Designing a minibinder against a bacterial PIN domain-containing protein

The site on this bacterial PIN domain-containing protein mixes greasy and charged chemistry. Leucines, methionines and a tryptophan lie among aspartates, arginines and lysines, spread over helices and loops. A binder has to cover the nonpolar side chains while leaving each nearby charge either a partner or access to water.

Target sequence: MKLLLDTHIILWALDDNPRLPLEARRFIMDEKNDIYYSTASVWETAIKYMSRPDKIWIGGSKLSELCRKMGYRMLPIEDRHVMALETLVCHNQDHNDPFDRMMIAQAKADGLKFVTHDYKISFYEEPCVLSV

Starting binder, 66 residues with three helices: DREQEERDREAERRFARLIREAAREADRGRFFSGGESAFTLRIASLDDAEAKLFARVYFRYRLENA

The predicted pose of the binder on its target:
Amino acid sequence: MKLLLDTHIILWALDDNPRLPLEARRFIMDEKNDIYYSTASVWETAIKYMSRPDKIWIGGSKLSELCRKMGYRMLPIEDRHVMALETLVCHNQDHNDPFDRMMIAQAKADGLKFVTHDYKISFYEEPCVLSV
Amino acid sequence: DREQEERDREAERRFARLIREAAREADRGRFFSGGESAFTLRIASLDDAEAKLFARVYFRYRLENA
């Protein structure tokens, strides 16, 4: 499968965090899976690090470097991803995270599975969402 | 599959000490001054091909010994 990791899954994988769900670890370890990270995660991490460096252990530049070392492929944001945002409907939930919405749209447009631990993402009812 | 399994077994032997060391530090809950785990520091210090291989066999080890 082609897997797009949400930002928290990436951060937990990079620091060997015990919060990384075992199912996410199985997906990442499986050599049959192609692992991607979005430039949206790099952007989100950079913003958080610039504004709250006490709340996050790395910046966007370091996240990008470590993802490359893990063998994760970068998924740049393209016009088709931005257009796919218009197709997303969040049912029964006021979800406002623009980074998560972009990554769901990228996964939908490009045929990836979006790997997330956030239960609020399931309210989009998109087949591309892979809850761990 | 057979070739990948053989490469993985070779990597597990080559990295055996590093894998056990990083796992031991993780089980102790140890994080370094920048917030990095022992795993983080190891993949940062290896070249890209070795880091990718180490990360995969390390994740397998953690799954098998969870």
């Amino acid at each position: 499968m082609k897997l797009l990791l949400d930002t928290h899954i990436i951060l937990w994988a990079l620091d060997d965090n015990p919060r990384l769900p075992l199912e996410a670890r199985r997906f990442i370890m499986d050599e049959k899976n192609d692992i991607y990270y979005s430039t949206a995660s790099v952007w989100e991490t950079a913003i958080k690090y610039m504004s709250r460096p006490d709340k996050i252990w790395i910046g966007g530049s370091k996240l990008s470097e470590l993802c490359r070392k893990m063998g994760y492929r970068m998924l740049p944001i393209e016009d088709r991803h931005v257009m796919a945002l218009e197709t997303l409907v969040c049912h029964n939930q006021d979800h406002n995270d623009p980074f998560d919405r972009m990554m769901i749209a990228q996964a939908k447009a490009d045929g990836l599975k979006f790997v997330t631990h956030d239960y609020k993402i399931s309210f989009y009812e998109e087949p591309c969402v892979l809850s761990v | 599959d057979r070739e990948q399994e053989e490469r993985d077994r070779e990597a597990e032997r080559r990295f055996a000490r590093l894998i056990r060391e990083a796992a031991r530090e993780a089980d102790r809950g140890r994080f370094f001054s920048g917030g990095e785990s022992a795993f983080t520091l190891r993949i940062a210090s290896l070249d890209d091909a070795e880091a990718k291989l180490f990360a995969r066999v390390y994740f397998r080890y953690r799954l098998e010994n969870a």

All structures and binding outcomes here come from computational prediction, and none is measured. Each design is made by editing the parent, the best binder up to that point, and is compared with it.

Design 1 combines Phe39Met in helix 2, Asp47Leu in the following loop and Ala51Arg in helix 3. In this binder, the edits sharply reduce predicted binding and are dropped. No reliable complex emerges, so only the parent's contacts offer clues. Its Phe39 rests against target Leu14, Asp16 and Met70, and its Ala51 against target Lys69. Losing the ring or placing a cation beside that lysine could each be costly.

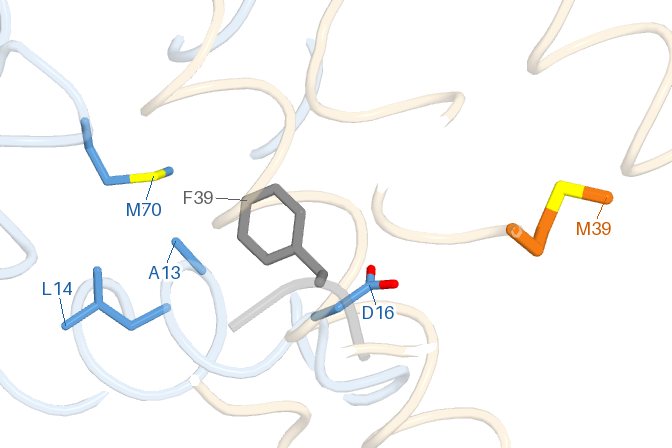
Phe39Met, laid onto the parent's pose near target Ala13, Leu14, Asp16 and Met70, with the old side chain gray, the new one orange and target residues blue. Only one of the repeated predictions is pictured each time, with dashes for its possible hydrogen bonds; only those that persist from model to model count as bonds in the text.

Design 2 carries Phe39Arg, with Ala55Met and Phe59Val in helix 3. Relative to the parent, the set seems to disfavor complex formation in the prediction, and it is not kept. The binder sits differently, and its Arg39 finds no lasting partner. Its Met55 takes over the patch that Phe59 covers in the parent, target Ala13, Leu20, Arg25, Ile28 and Met29, while its Val59 touches only target Met70. With the pose changed, no single edit can be blamed.

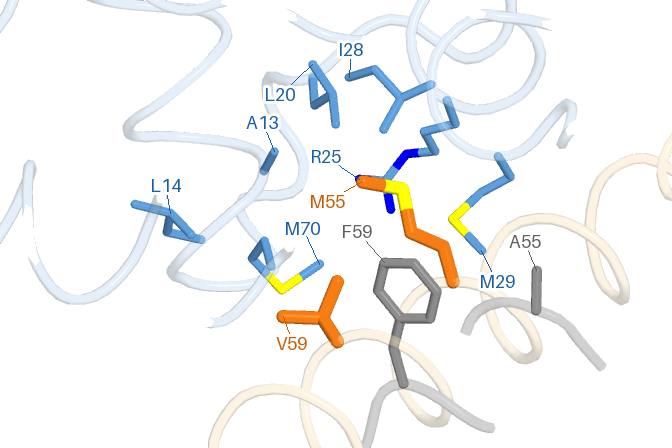
Phe59Val and Ala55Met, with the old binder laid onto the new pose, near target Ala13, Leu20, Arg25, Ile28, Met29 and Met70.

Design 3 brings Phe31Arg in the loop after helix 1, with Tyr58His and Leu63Val in helix 3. Here the edits raise predicted binding, and this design becomes the parent. Binder Arg31 forms a salt bridge with target Asp15, a likely better partner for a carboxylate than the phenyl ring it replaces. Binder His58 preserves the hydrogen bond to target Asp16, and binder Val63 adds target Leu22 to that position's contacts with Arg25, Arg26 and Met29. The salt bridge is an appealing explanation, but the three edits share the credit.

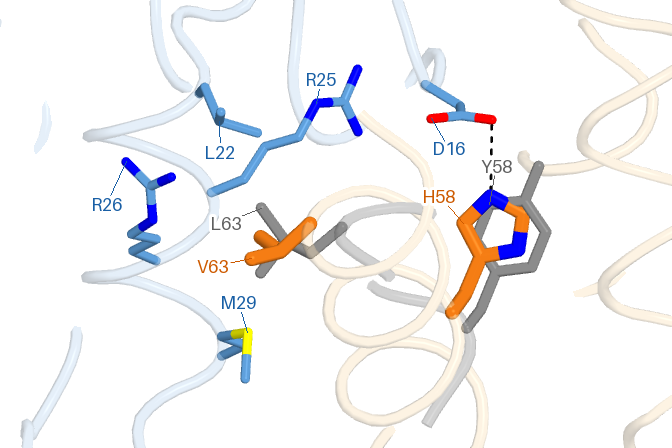
Leu63Val and Tyr58His near target Asp16, Leu22, Arg25, Arg26 and Met29.

Design 4 pairs Gln4Glu in helix 1 with Val63Glu. In this binder, the pair greatly reduces computed binding, so the parent stays. Binder Glu4 puts a negative charge beside target Glu31. Binder Glu63 gains a salt bridge to target Arg26 but gives up valine's contacts with target Leu22, Arg25 and Met29. The ion pair apparently cannot make up for the repulsion, the lost packing or both.

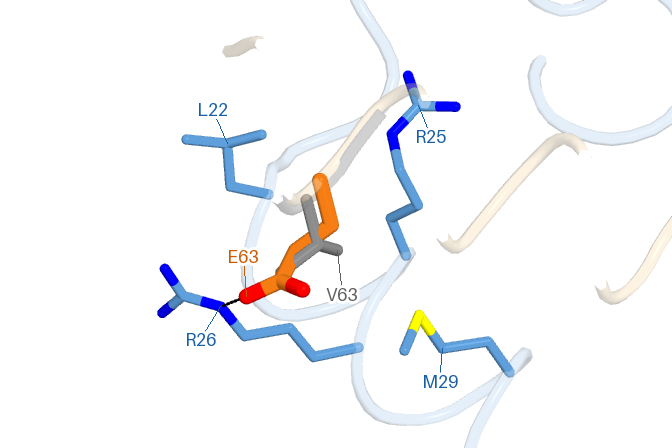
Val63Glu near target Leu22, Arg25, Arg26 and Met29.

Design 5 has one edit, Leu46Ser, in the loop between helices 2 and 3. Relative to the parent, it is predicted to strongly disfavor complex formation and is discarded. Binder Leu46 hydrogen-bonds to target Lys69 through its backbone, which serine could also do, yet the variant has no dependable pose. The contacts do not explain this, though leucine may help hold the loop in shape.

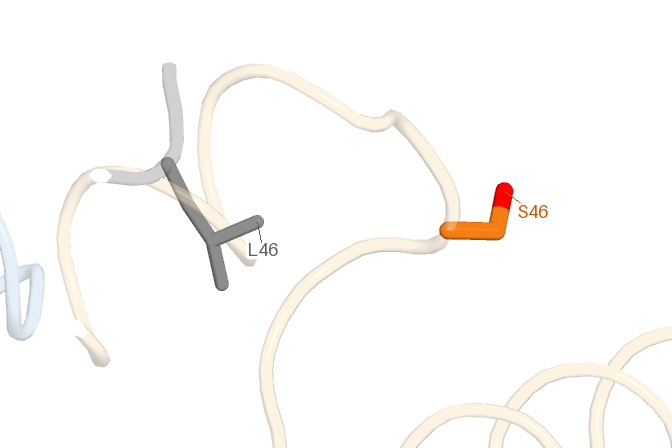
Leu46Ser, laid onto the parent's pose, with no target residue near enough to draw.

Design 6 alters helix 3 with Lys52Leu, Ala55Ile and Phe59Met. Here the edits lower modelled binding steeply, and none is retained. The parent's Lys52 makes a backbone-to-backbone hydrogen bond with target Lys69, whereas leucine only grazes that region. Binder Ile55 still meets target Met70, but binder Met59 trades target Ala13, Leu20 and Ile28 for Met29. The lost hydrogen bond and rearranged packing suggest a less well seated helix.

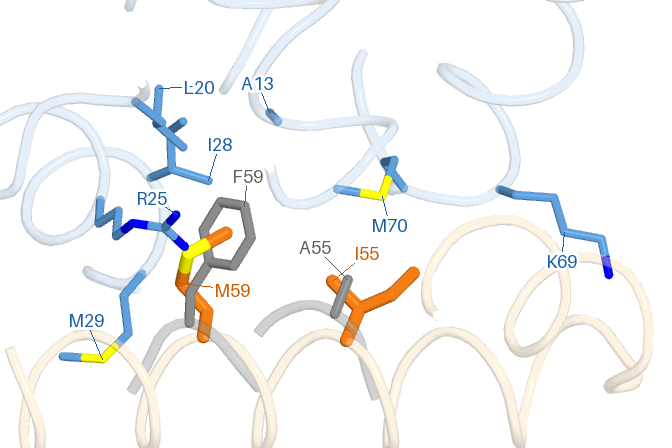
Phe59Met and Ala55Ile near target Ala13, Leu20, Arg25, Ile28, Met29, Lys69 and Met70.

Design 7 makes Ser37Thr in the loop before helix 2. In this binder, the edit boosts predicted binding and is carried forward. Both residues lie against target Asp15 and hydrogen-bond to its backbone, so the contacts show no reason for the gain. Threonine keeps the hydroxyl and adds a methyl branch, which may steady the loop.

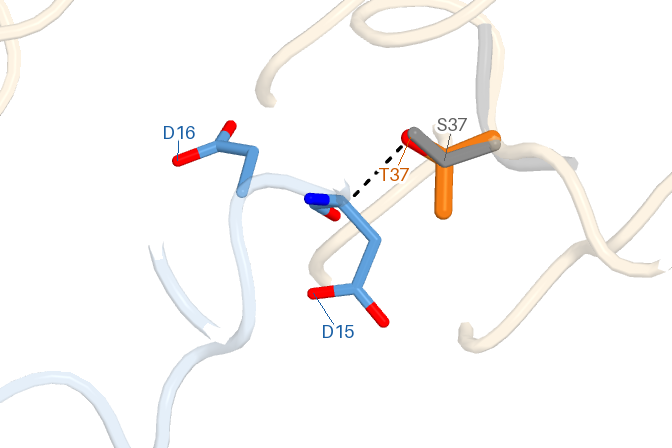
Ser37Thr near target Asp15 and Asp16.

Design 8 combines Arg31Lys, Arg62Gly and Val63Ile. Relative to the parent, these seem to heavily disfavor the modelled complex and are left behind. No trustworthy pose results. In the parent, Arg31 and Arg62 form salt bridges with target Asp15 and Asp16, respectively. Lysine keeps the first charge, but glycine removes the second and tends to loosen a helix, making it a plausible, though unproven, cause.

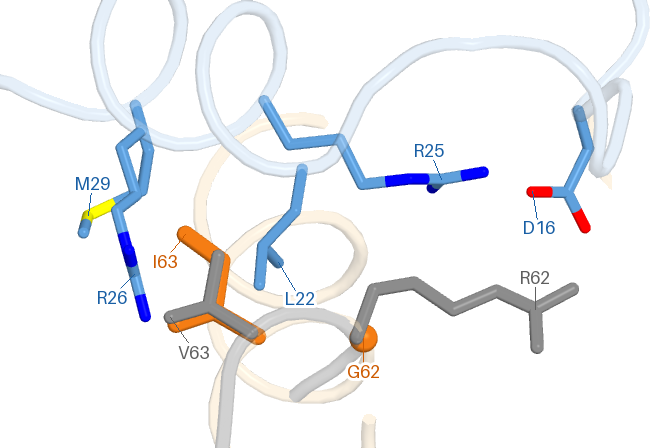
Val63Ile and Arg62Gly near target Asp16, Leu22, Arg25, Arg26 and Met29.

Design 9 pairs Ala26Asn in helix 1 with Ala51Trp. Here the edits lower expected binding by a wide margin, and the parent stands. Both alanines touch the target, binder Ala26 at target Asp16 and binder Ala51 at target Lys69. The variant cannot be placed with confidence, perhaps because one or both spots lack room for a larger side chain.

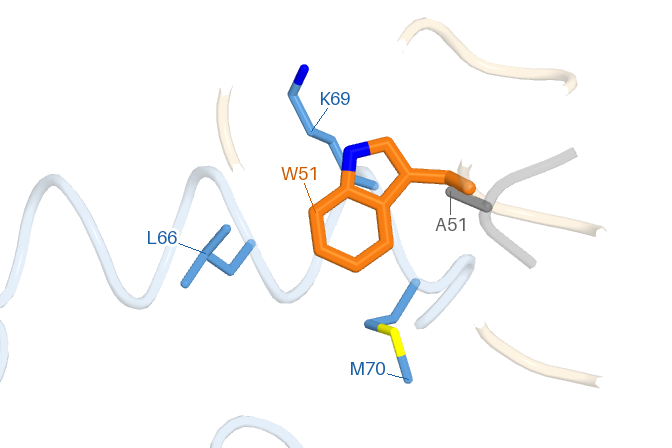
Ala51Trp near target Leu66, Lys69 and Met70.

Design 10 carries Ala22Pro in helix 1 and Lys52Glu. In this binder, they severely reduce predicted binding and are dropped. The bound arrangement is uncertain. The parent's Ala22 only brushes target Asp16, so any harm from proline probably comes through disrupting the helix. Glutamate reverses the charge at binder position 52, where the parent lies against target Lys69, Met70 and Gly71.

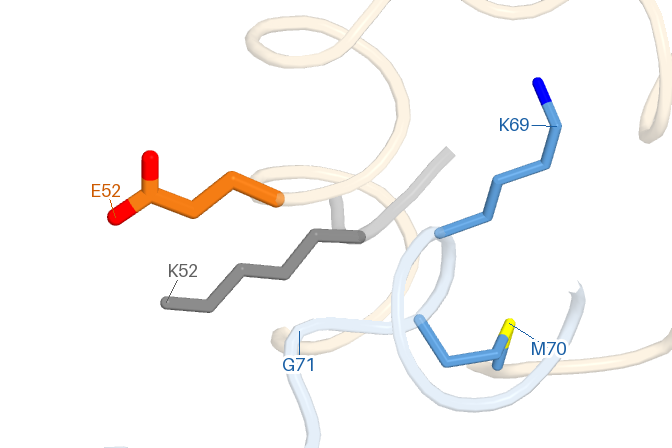
Lys52Glu near target Lys69, Met70 and Gly71.

Design 11 brings Ala22Gly, Arg62Met and Val63Ile. Relative to the parent, the trio is computed to greatly disfavor complex formation and is not kept. Binder Ile63 touches the same residues as valine, and binder Gly22 has no stable contact. Binder Met62 relieves a like-charge approach to target Arg25 but loses the salt bridge to target Asp16. That bridge may be worth more than the repulsion costs, although glycine could also weaken helix 1.

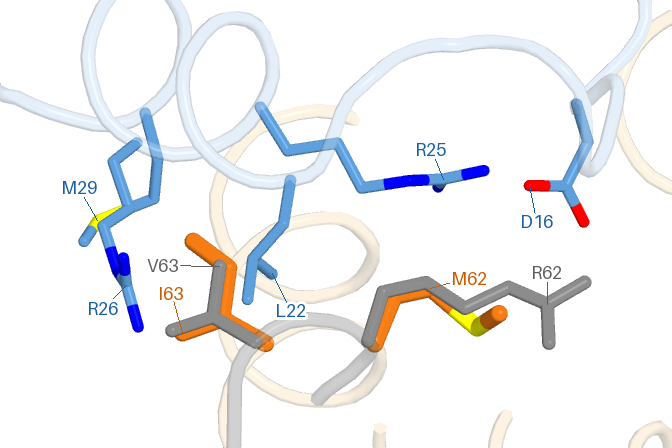
Val63Ile and Arg62Met near target Asp16, Leu22, Arg25, Arg26 and Met29.

Design 12 pairs Asp8Glu in helix 1 with Phe59Val. Here the edits raise predicted binding, and both pass into the new parent. Binder Val59 gives up target Ala13 and Leu20, keeps Arg25 and Ile28, and adds Met29. Elsewhere, binder Arg56 gains a hydrogen bond to the backbone of target Met29 and binder Glu36 meets target Trp57, while some other packing is lost. Binder Glu8 sits near the like charge of target Glu31, hardly an obvious benefit. The smaller valine may let helix 3 settle better, but neither edit is tested alone. Its different showing in design 2 comes with other companion edits and another pose.

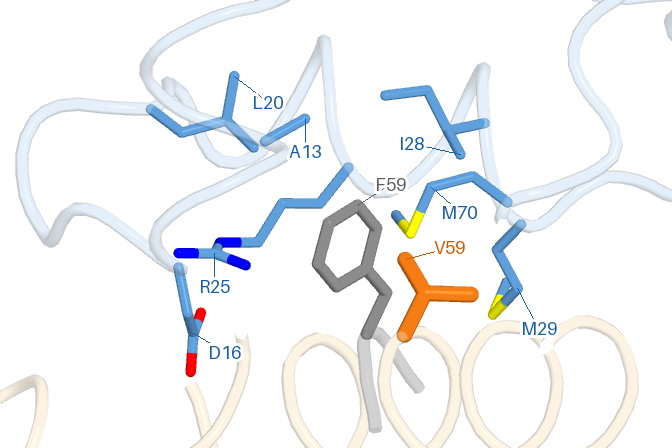
Phe59Val near target Ala13, Leu20, Arg25, Ile28 and Met29.

Design 13 combines Ile43Val in helix 2 with Lys52Ala. In this binder, the pair reduces modelled binding drastically and is discarded. No convincing complex forms. The parent's Ile43 lies on target Met70, which a shorter valine might reach less well, and alanine strips most of the side chain from a position that touches target Gly71.

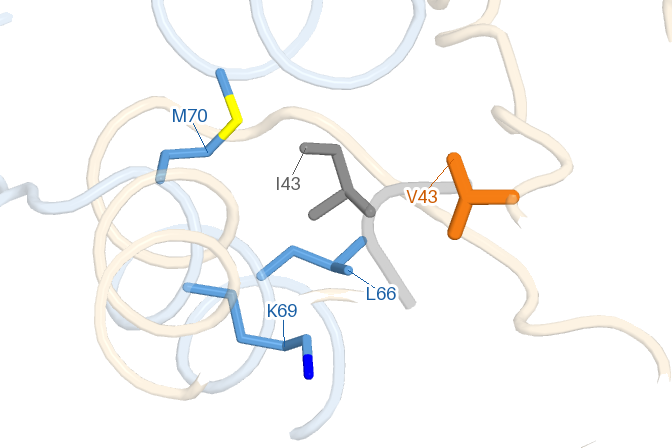
Ile43Val, laid onto the parent's pose, near target Leu66, Lys69 and Met70.

Design 14 makes Lys52Ala alone. Relative to the parent, it seems to strongly disfavor the predicted complex, and lysine stays. The pose is again unresolved, so this edit could account for design 13 by itself. Alanine can in principle keep the backbone hydrogen bond to target Lys69, which implies that the side chain matters. The binder's lysine may supply packing at target Gly71, or a positive charge suited to the end of the target helix there.

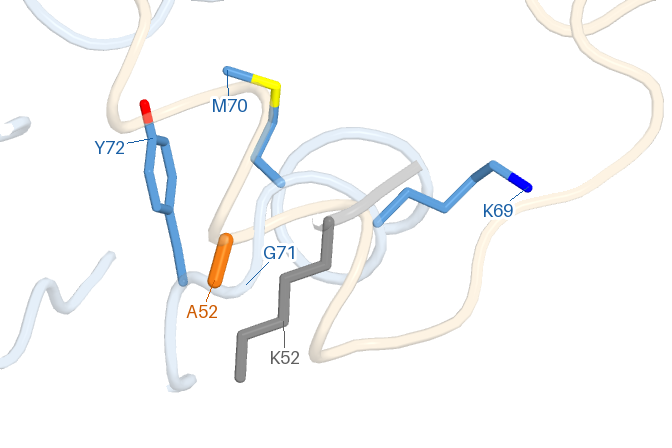
Lys52Ala, laid onto the parent's pose, near target Lys69, Met70, Gly71 and Tyr72.

Design 15 carries Arg42Val in helix 2 and the reversion Val59Phe. Here the edits lower computed binding substantially, and the parent is unchanged. Binder Phe59 regains target Ala13 and Leu20 but leaves Met29, and the salt bridge from binder Arg31 to target Asp15 disappears. The ring may shift the binder. Binder position 42 has no persistent target contact with either residue, but valine there could unsettle the fold.

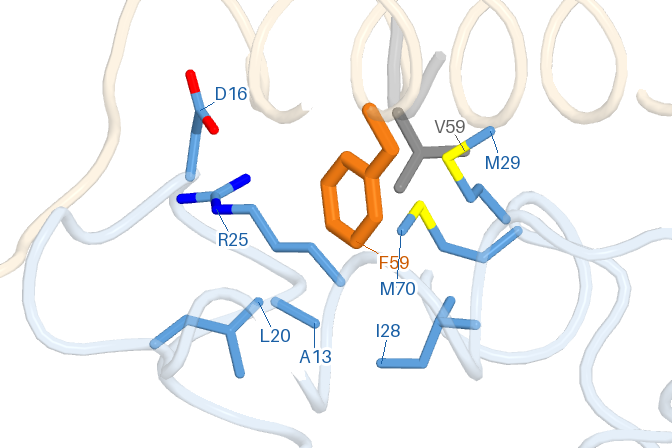
Val59Phe near target Ala13, Leu20, Arg25, Ile28 and Met29.

Design 16 combines Arg31Glu, Asp47Leu and Arg62Glu. In this binder, the edits sharply reduce predicted binding and are dropped. There is no reliable pose to inspect, but the charge reversals would turn salt bridges with target Asp15 and Asp16 into repulsions. The parent's Asp47 only skims target Lys69, and its part is unclear.

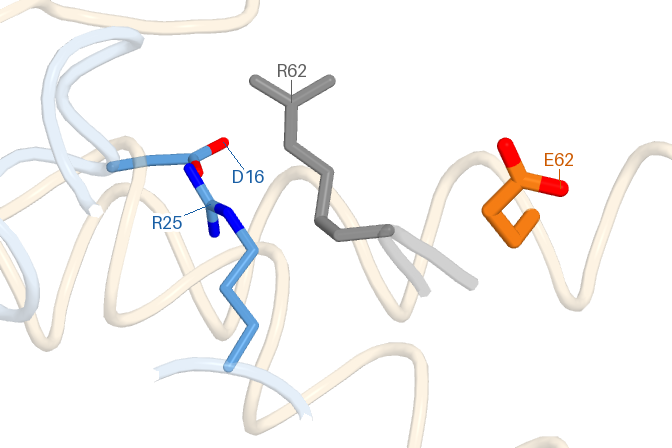
Arg62Glu, laid onto the parent's pose, near target Asp16 and Arg25.

The best overall is design 12, which carries Asp8Glu, Phe31Arg, Ser37Thr, Tyr58His, Phe59Val and Leu63Val. It is predicted to bind far better than the starting binder, with a confidently modelled interface.

Final sequence: DREQEEREREAERRFARLIREAAREADRGRRFSGGETAFTLRIASLDDAEAKLFARVHVRYRVENA

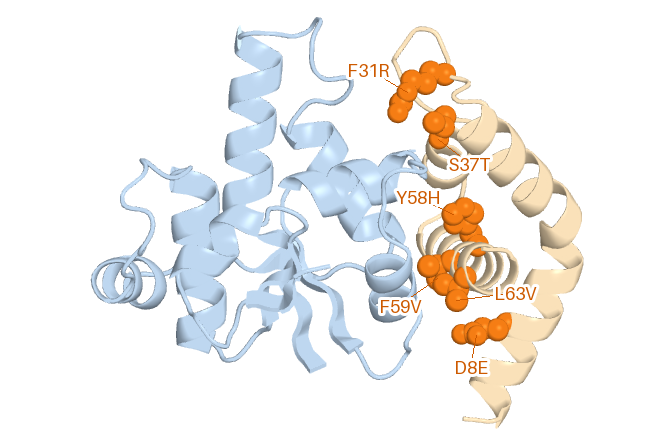
The whole final complex, with the target pale blue, the binder pale orange and side chains that differ from the start as orange spheres.

The predictions favor a binder that meets target Asp15 and Asp16 with positive charges and hydrogen bonds, using arginines at binder positions 31 and 62, threonine at 37 and histidine at 58. Around target Met70, they favor nonpolar cover from binder Phe39, Ile43 and Ala55. Against the target helix bearing Arg25 and Met29, compact valines at binder positions 59 and 63 do well, though each arrives with other edits. Near target Lys69, the favored binder keeps Asp48 for a salt bridge, a small Ala51, and Leu46 and Lys52, where single edits are enough to greatly weaken predicted binding.

The predictions argue against shortening those last two side chains. Less directly, since the evidence comes from combined edits, they argue against removing or reversing the binder's charge at 62, placing acids at 31 or 63, enlarging the alanines that touch the target, giving up the ring at 39, and putting glycine or proline into the helices.